Student: One strand of this target ends in a methionine, a greasy side chain right beside a glycine-rich loop. The protein is a DUF3168 domain-containing protein from Caudoviricetes, and its partner here is a 68-residue helical minibinder.

Target: MATILESIGDYLVTNSQGTLGTSIFLGTLPESPDACVAVYENSGSSPAFTMGAGGIRIDYPMIQIICRAGREDYPTARDKADTIRILLASVLETTVSGVHIMRIEPMGSVNQLGVDPKYRPLISVNFRCLVRM

Starting binder: SPDDPDYLDAEQFVEGLANMADNAREDGDVAWFRKDLPFLRRILEEYAEENPGADVSEAREYLRELMA

Co-folded model of the target and the binder:
């Protein structure tokens, strides 16, 4: 069974945001390519694992997505982040790779993280997911 | 059965809802939490249908109050 991280990655692929292992990476931000998307799982507050009988579990995983672009190409990174923010905010009652995502809520605005040592811009967008397992 | 670690207890459900409501209040974004309530209500009603002997009246009322 896929994790929420893998499920988000698969959803991005299905919606033409890139290719896993090539331009979309789970849990890491590699040296190459310059332009890519990294998906991270934050285990922040998990308000309730209250569901029992019948195997129903509710979880609130926190996801961070980092969009990087080529050297000094802020507009490309920003456009990617805006696109993914809108795309994930539209998720409603969707099962991806065996994970039932009831909805995804973007947390705040996109955040500029600055540039890396190669002057590649990094943009962060964060989400709270409501997931039924 | 009540001894199953996956068993839904109405008291645990209300506690979970209260924790989620508190987190939303602390974050200053109650609006996103209210969007979740219809999904949580549906889950509770599914549980009640599958477990006719379970007393879900307290959880049901709490959801009603949160949604009002």

What holds them together?

Tutor: Every structure and binding effect here comes from calculation rather than experiment. The binder's opening loop and first helix lie against that methionine, target M51, while its second helix crosses the target's strands. Each mutant is compared with the parent, the best design so far.

Student: What happens when the binder gets D6N, Q12H, F39H and R42Y?

Tutor: The set is predicted to be neutral, and the parent stays. In the parent, F39 rests against target L92, E93, M102 and R103, and R42 forms a salt bridge with target E93. The mutant cannot be placed reliably, so I can't say what replaces those contacts.

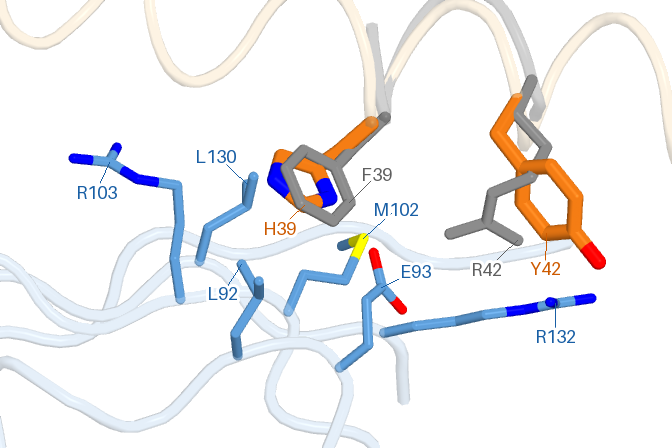
F39H and R42Y near target E93, M102 and R103, with old side chains gray, new ones orange and target residues blue. Dashes in these pictures mark polar contacts in a single prediction; the text follows the consensus of the predictions, so the two can differ.

Student: And F13T, N19P, F39Y and R42K?

Tutor: Predicted affinity decreases, and the binding position is uncertain. Binder F13 covers target M51, which a small threonine may do less well. Proline at 19 could also disrupt the first helix, since it lacks a backbone NH.

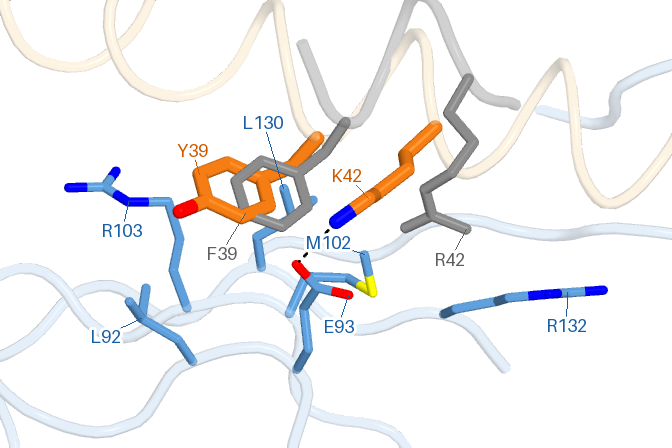
F39Y and R42K beside target L92, E93, M102 and R103.

Student: How about M20D, L40F and I43S?

Tutor: This mutant is expected to be a weaker binder. The parent's M20 touches target Y60, L40 touches I58, and I43 sits among I56, I58, M102 and R132. Aspartate and serine plausibly give up hydrophobic contact, though there is no dependable pose to check.

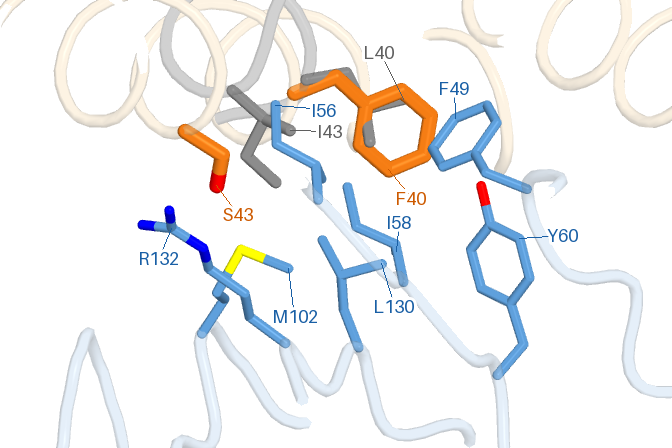
I43S and L40F with target F49, I56, I58 and M102.

Student: What do D6Y, F39N and E50T do?

Tutor: They are computed to be unfavorable. The mutant's placement is unresolved, but asparagine offers much less surface than F39 to the patch around target M102. Binder 6 and 50 change too, so the blame can't be assigned.

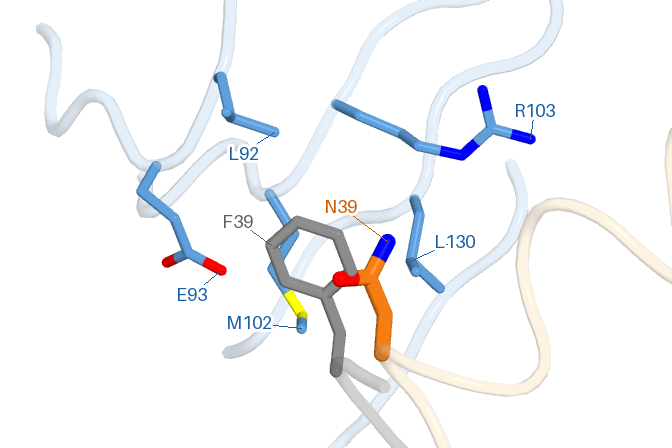
F39N facing target L92, E93, M102 and R103.

Student: Suppose we take D36E, I43G and Y47H.

Tutor: The modelled interface deteriorates, with no clear docking position. The parent's D36 hydrogen-bonds to target Y60 and pairs with R103; glutamate keeps the charge but alters the reach. Glycine at 43 removes a hydrophobic side chain and may loosen the helix.

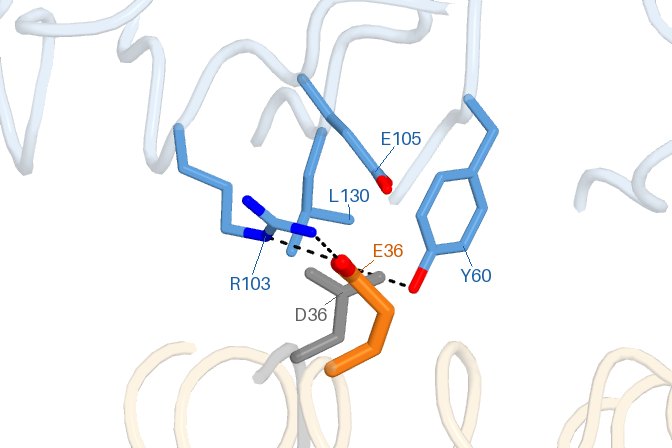
D36E near target Y60, R103 and L130.

Student: What about Y7R, F33Y and D36H?

Tutor: That combination is predicted to be deleterious. Binder Y7 and F33 only graze the target, so histidine's fit between target Y60 and R103 is one suspect. Without a trustworthy pose, that remains a guess.

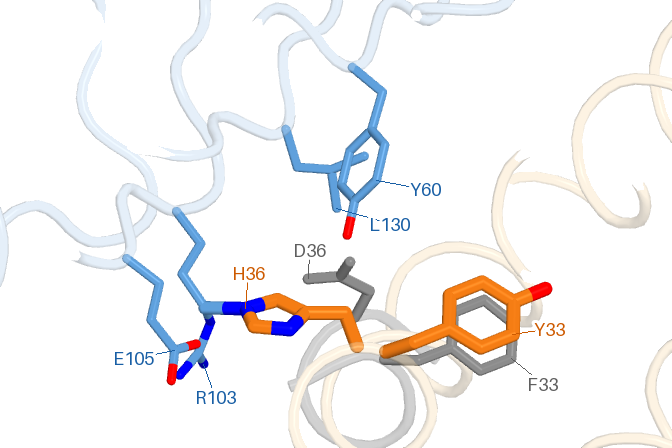
D36H and F33Y near target Y60 and R103.

Student: And Q12K, M20P and F39W?

Tutor: A weaker binder is expected, and its orientation is unclear. Proline replaces the binder methionine touching target Y60 and may kink the first helix, while tryptophan may be too large for the space around target M102.

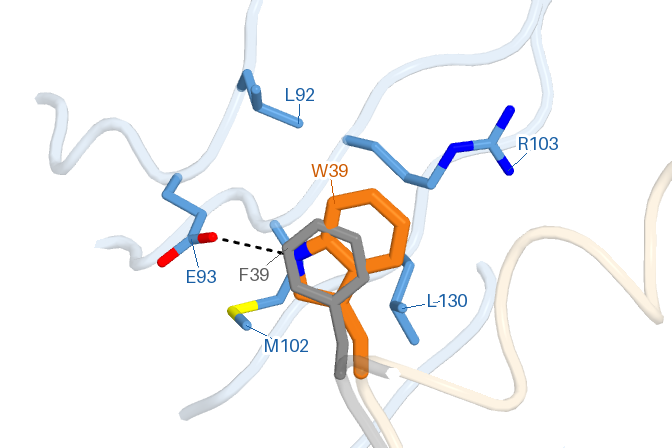
F39W against target L92, M102 and R103.

Student: How do G16A, D36V and E46T fare?

Tutor: Predicted affinity falls, so the starting design remains the parent. No convincing pose emerges, but valine cannot make binder D36's polar contacts with target Y60 and R103, and threonine cannot make E46's salt bridge with target R132.

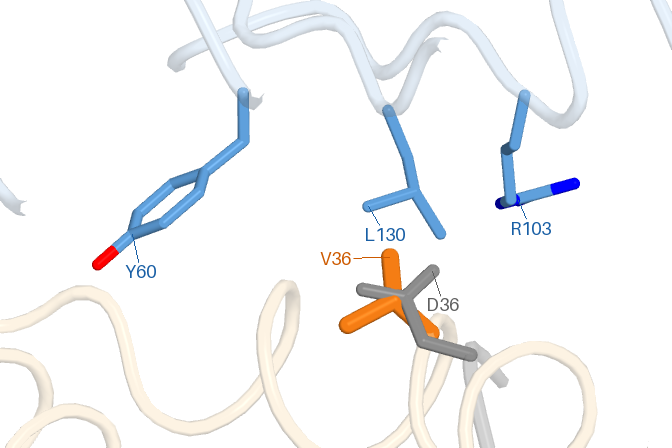
D36V among target Y60, R103 and L130.

Student: What comes of I43L with Y47D?

Tutor: The pair is predicted to be neutral and is not carried forward. Binder L43 keeps target I58, M102 and R132 but loses I56. D47 touches target M51 and gains a salt bridge with R57, while binder W32 loses its contacts with target Y60 and R128 and its hydrogen bond to R103. Gains and losses may simply cancel.

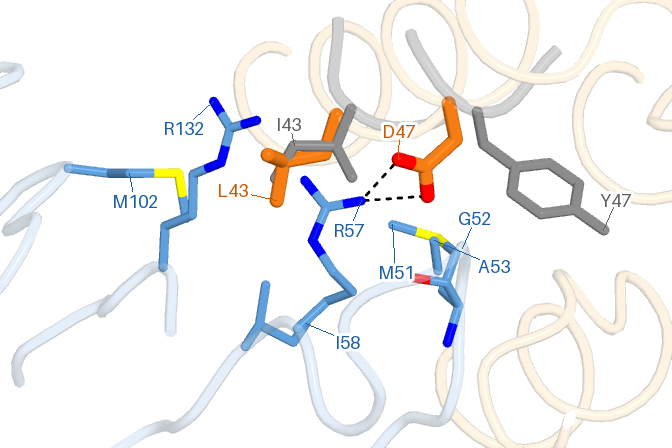
I43L and Y47D with target M51, R57, I58 and M102.

Student: What about D6N and G16Y?

Tutor: The modelled interface improves greatly, and this mutant becomes the parent. Glycine at binder 16 made no lasting contact, whereas tyrosine lies against target P47 and F49 and hydrogen-bonds to the P47 backbone. The binder shifts, and residue 6 trades its backbone hydrogen bond with target A53 for one with T50. Binder Y7 now meets target M51 and G52, and L8 meets F49, though W32 and D36 let go of target Y60.

Student: Which edit is responsible?

Tutor: Neither appears alone. I suspect the tyrosine, which brings a whole ring to a surface that glycine left uncovered.

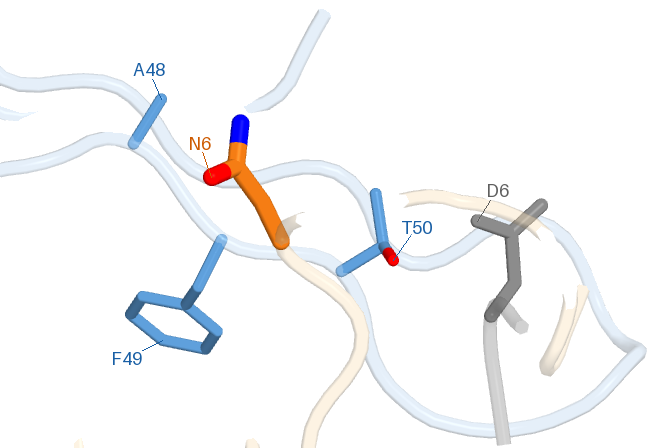
D6N beside target A48, F49 and T50, with the old binder laid onto the new pose.

Student: From that parent, what do F39M and E46I do?

Tutor: They are computed to be strongly unfavorable. Methionine keeps binder F39's neighbours and adds target L92, but a flexible chain may fit less snugly than a ring. Isoleucine at 46 still touches target I56 but loses the salt bridge with R132. Binder W32 also loses its hydrogen bond to target E105.

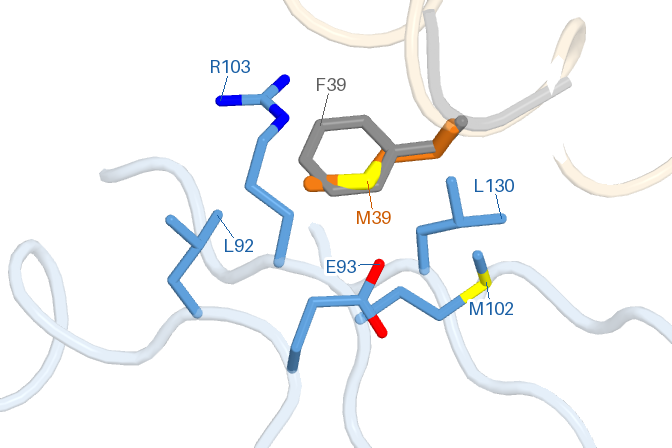
F39M with target L92, E93, M102, R103 and L130.

Student: And F13L, F39L, R42Y and N51H?

Tutor: Predicted affinity drops sharply, and the mutant has no well-defined position. Leucines replace the binder rings covering target F49 and M51 on one side and M102 and L130 on the other. Shrinking both may be costly, and tyrosine also removes R42's charge pairing with target E93.

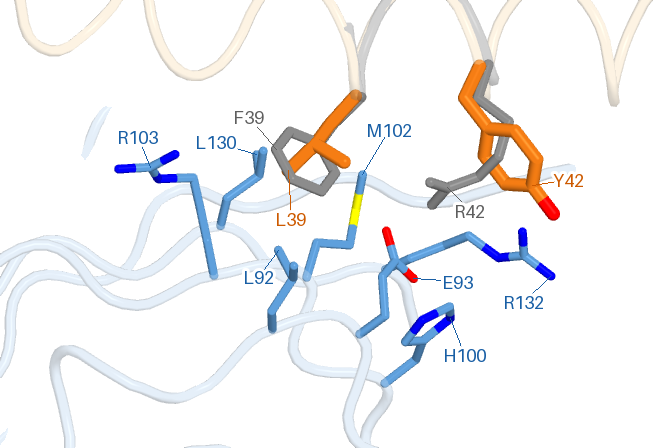
F39L and R42Y near target E93, M102, R103 and R132.

Student: How does D36W go with F39L?

Tutor: This is expected to be a much weaker binder. Binder W36 spreads over target Y60, R103, E105, R128, C129 and L130, but gives up aspartate's salt bridges with both arginines. L39 loses target E93, and binder W32 loses its hydrogen bond to E105. Touching more residues seems a poor substitute for suitable chemistry.

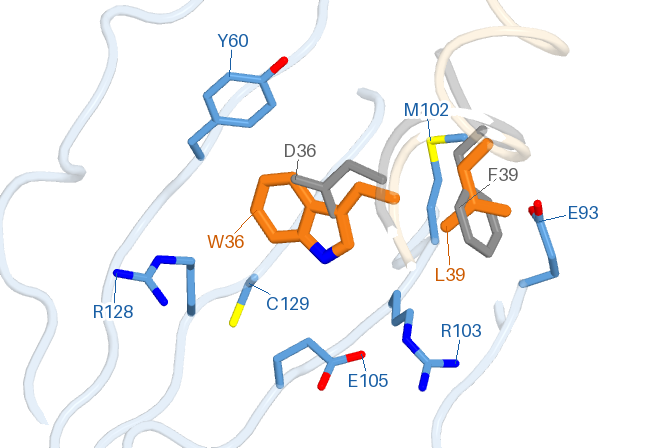
D36W and F39L among target Y60, M102, R103 and R128.

Student: What of N6D, Y16F, L40Y and E50A?

Tutor: The modelled interface deteriorates badly. Binder D6 gains a salt bridge with target R57, and Y40 a hydrogen bond to target Y60. However, F16 lacks tyrosine's hydroxyl and loses target P47, hydrogen bond included, keeping only F49. That loss may outweigh the gains, though the edits aren't separated.

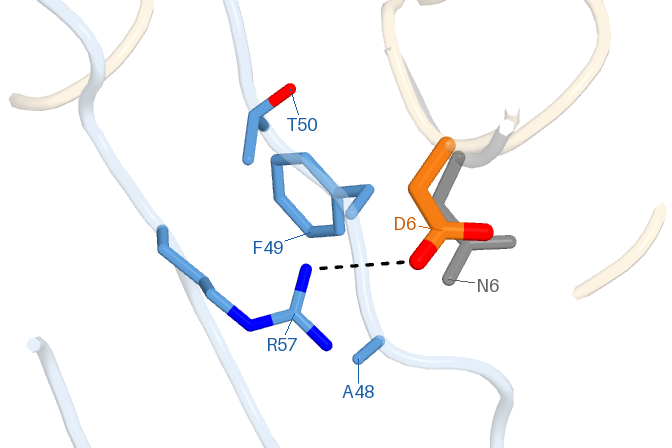
N6D near target A48, F49, T50 and R57.

Student: What happens with Y7I, R42E and L44Y?

Tutor: Predicted affinity increases, and all three pass into the new parent. Binder I7 lies against target T50 and G52, and Y44 covers M51, which leucine only brushed. Binder L8 gains a backbone hydrogen bond with target G52, and Y16 gains a hydrogen bond to target Y60.

Student: Doesn't E42 face another acid?

Tutor: Yes, the salt bridge with target E93 becomes a like-charge pairing. I infer that the better fit around target M51 compensates; nothing shows that E42 itself helps.

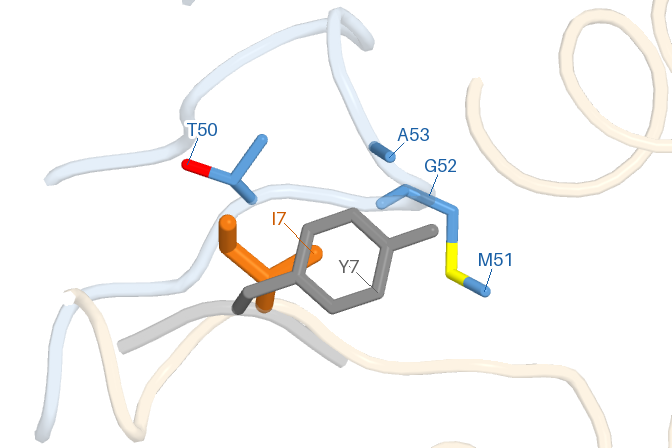
Y7I beside target T50, M51, G52 and A53.

Student: And N6D, L8M, Y16F and F39L?

Tutor: They are predicted to be highly deleterious. Binder D6 again pairs with target R57, and L39 keeps the ring's neighbours. But M8 loses target M51, and F16 loses the hydrogen bonds to target P47 and Y60. This fits the idea that the tyrosine hydroxyl matters.

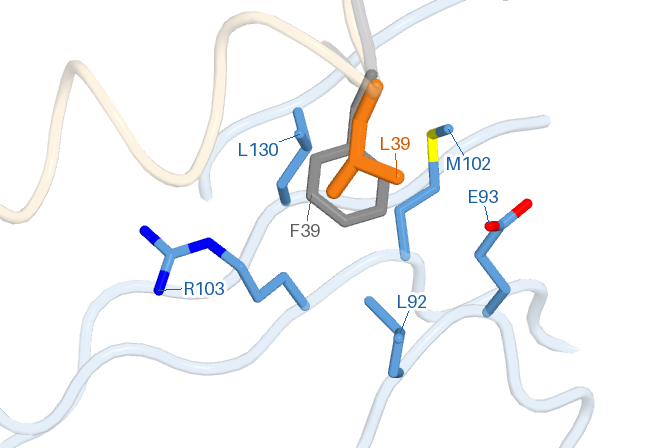
F39L facing target L92, E93, M102, R103 and L130.

Student: How about N6H, D9N, Y16L and D36E?

Tutor: A far weaker binder is expected, with no credible pose. Leucine has neither the ring that binder Y16 lays on target F49 nor the hydroxyl that reaches P47 and Y60. The longer acid at 36 may also sit poorly between target R103 and R128.

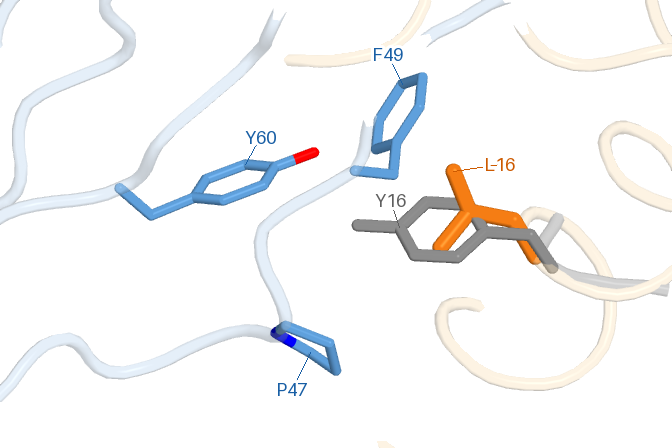
Y16L near target P47, F49 and Y60, with the mutant laid onto the parent's pose.

Student: What do V30E, A31E, D36N and S57T give?

Tutor: The set is computed to be favorable and becomes the parent. Binder N36 exchanges the salt bridges with target R103 and R128 for a hydrogen bond to R103, still touching L130. Binder D29 now pairs with R128, and M20 regains target Y60. The other edited residues make no steady contact, although the added acids might suit this arginine-rich face from a distance. The contacts don't settle which edit helps.

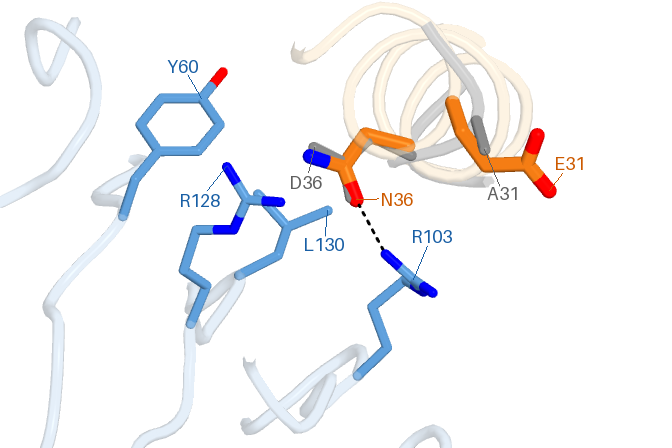
D36N and A31E with target Y60, R103, R128 and L130.

Student: Which design is best overall?

Tutor: That one, whose modelled interface is confident and far better than the starting design's. It carries D6N, Y7I, G16Y, V30E, A31E, D36N, R42E, L44Y and S57T.

Final binder: SPDDPNILDAEQFVEYLANMADNAREDGDEEWFRKNLPFLREIYEEYAEENPGADVTEAREYLRELMA

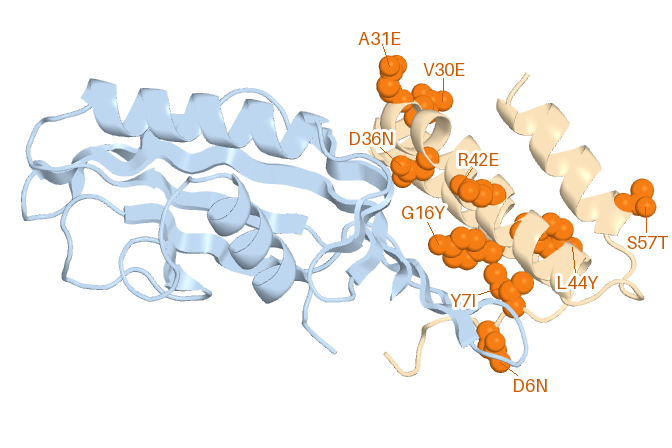
The final complex, with the target pale blue, the binder pale orange and side chains that differ from the start as orange spheres.

Student: So what does this target want from a binder?

Tutor: The predictions favor hydrophobic cover for target F49 and M51, supplied by binder I7, F13, Y44 and Y47, while the opening loop makes backbone hydrogen bonds to target T50 and G52. At binder 16 they favor tyrosine, with its ring on target F49 and its hydroxyl reaching P47 and Y60.

Along the second helix, they favor phenylalanine at 39 against target M102, R103 and L130, and isoleucine or perhaps leucine at 43 against target I58 and M102. Binder W32 lies across target R103 and R128, and 36 suits a short polar side chain, asparagine or aspartate. Acids at binder 29 and 46 meet target R128 and R132, whereas the salt bridge from 42 looks dispensable.

The predictions argue against removing the hydroxyl at 16, putting prolines in the first helix, shrinking 43 to serine or glycine, enlarging 36, or giving 39 an aliphatic side chain. Since these edits all come in groups, each preference remains an inference.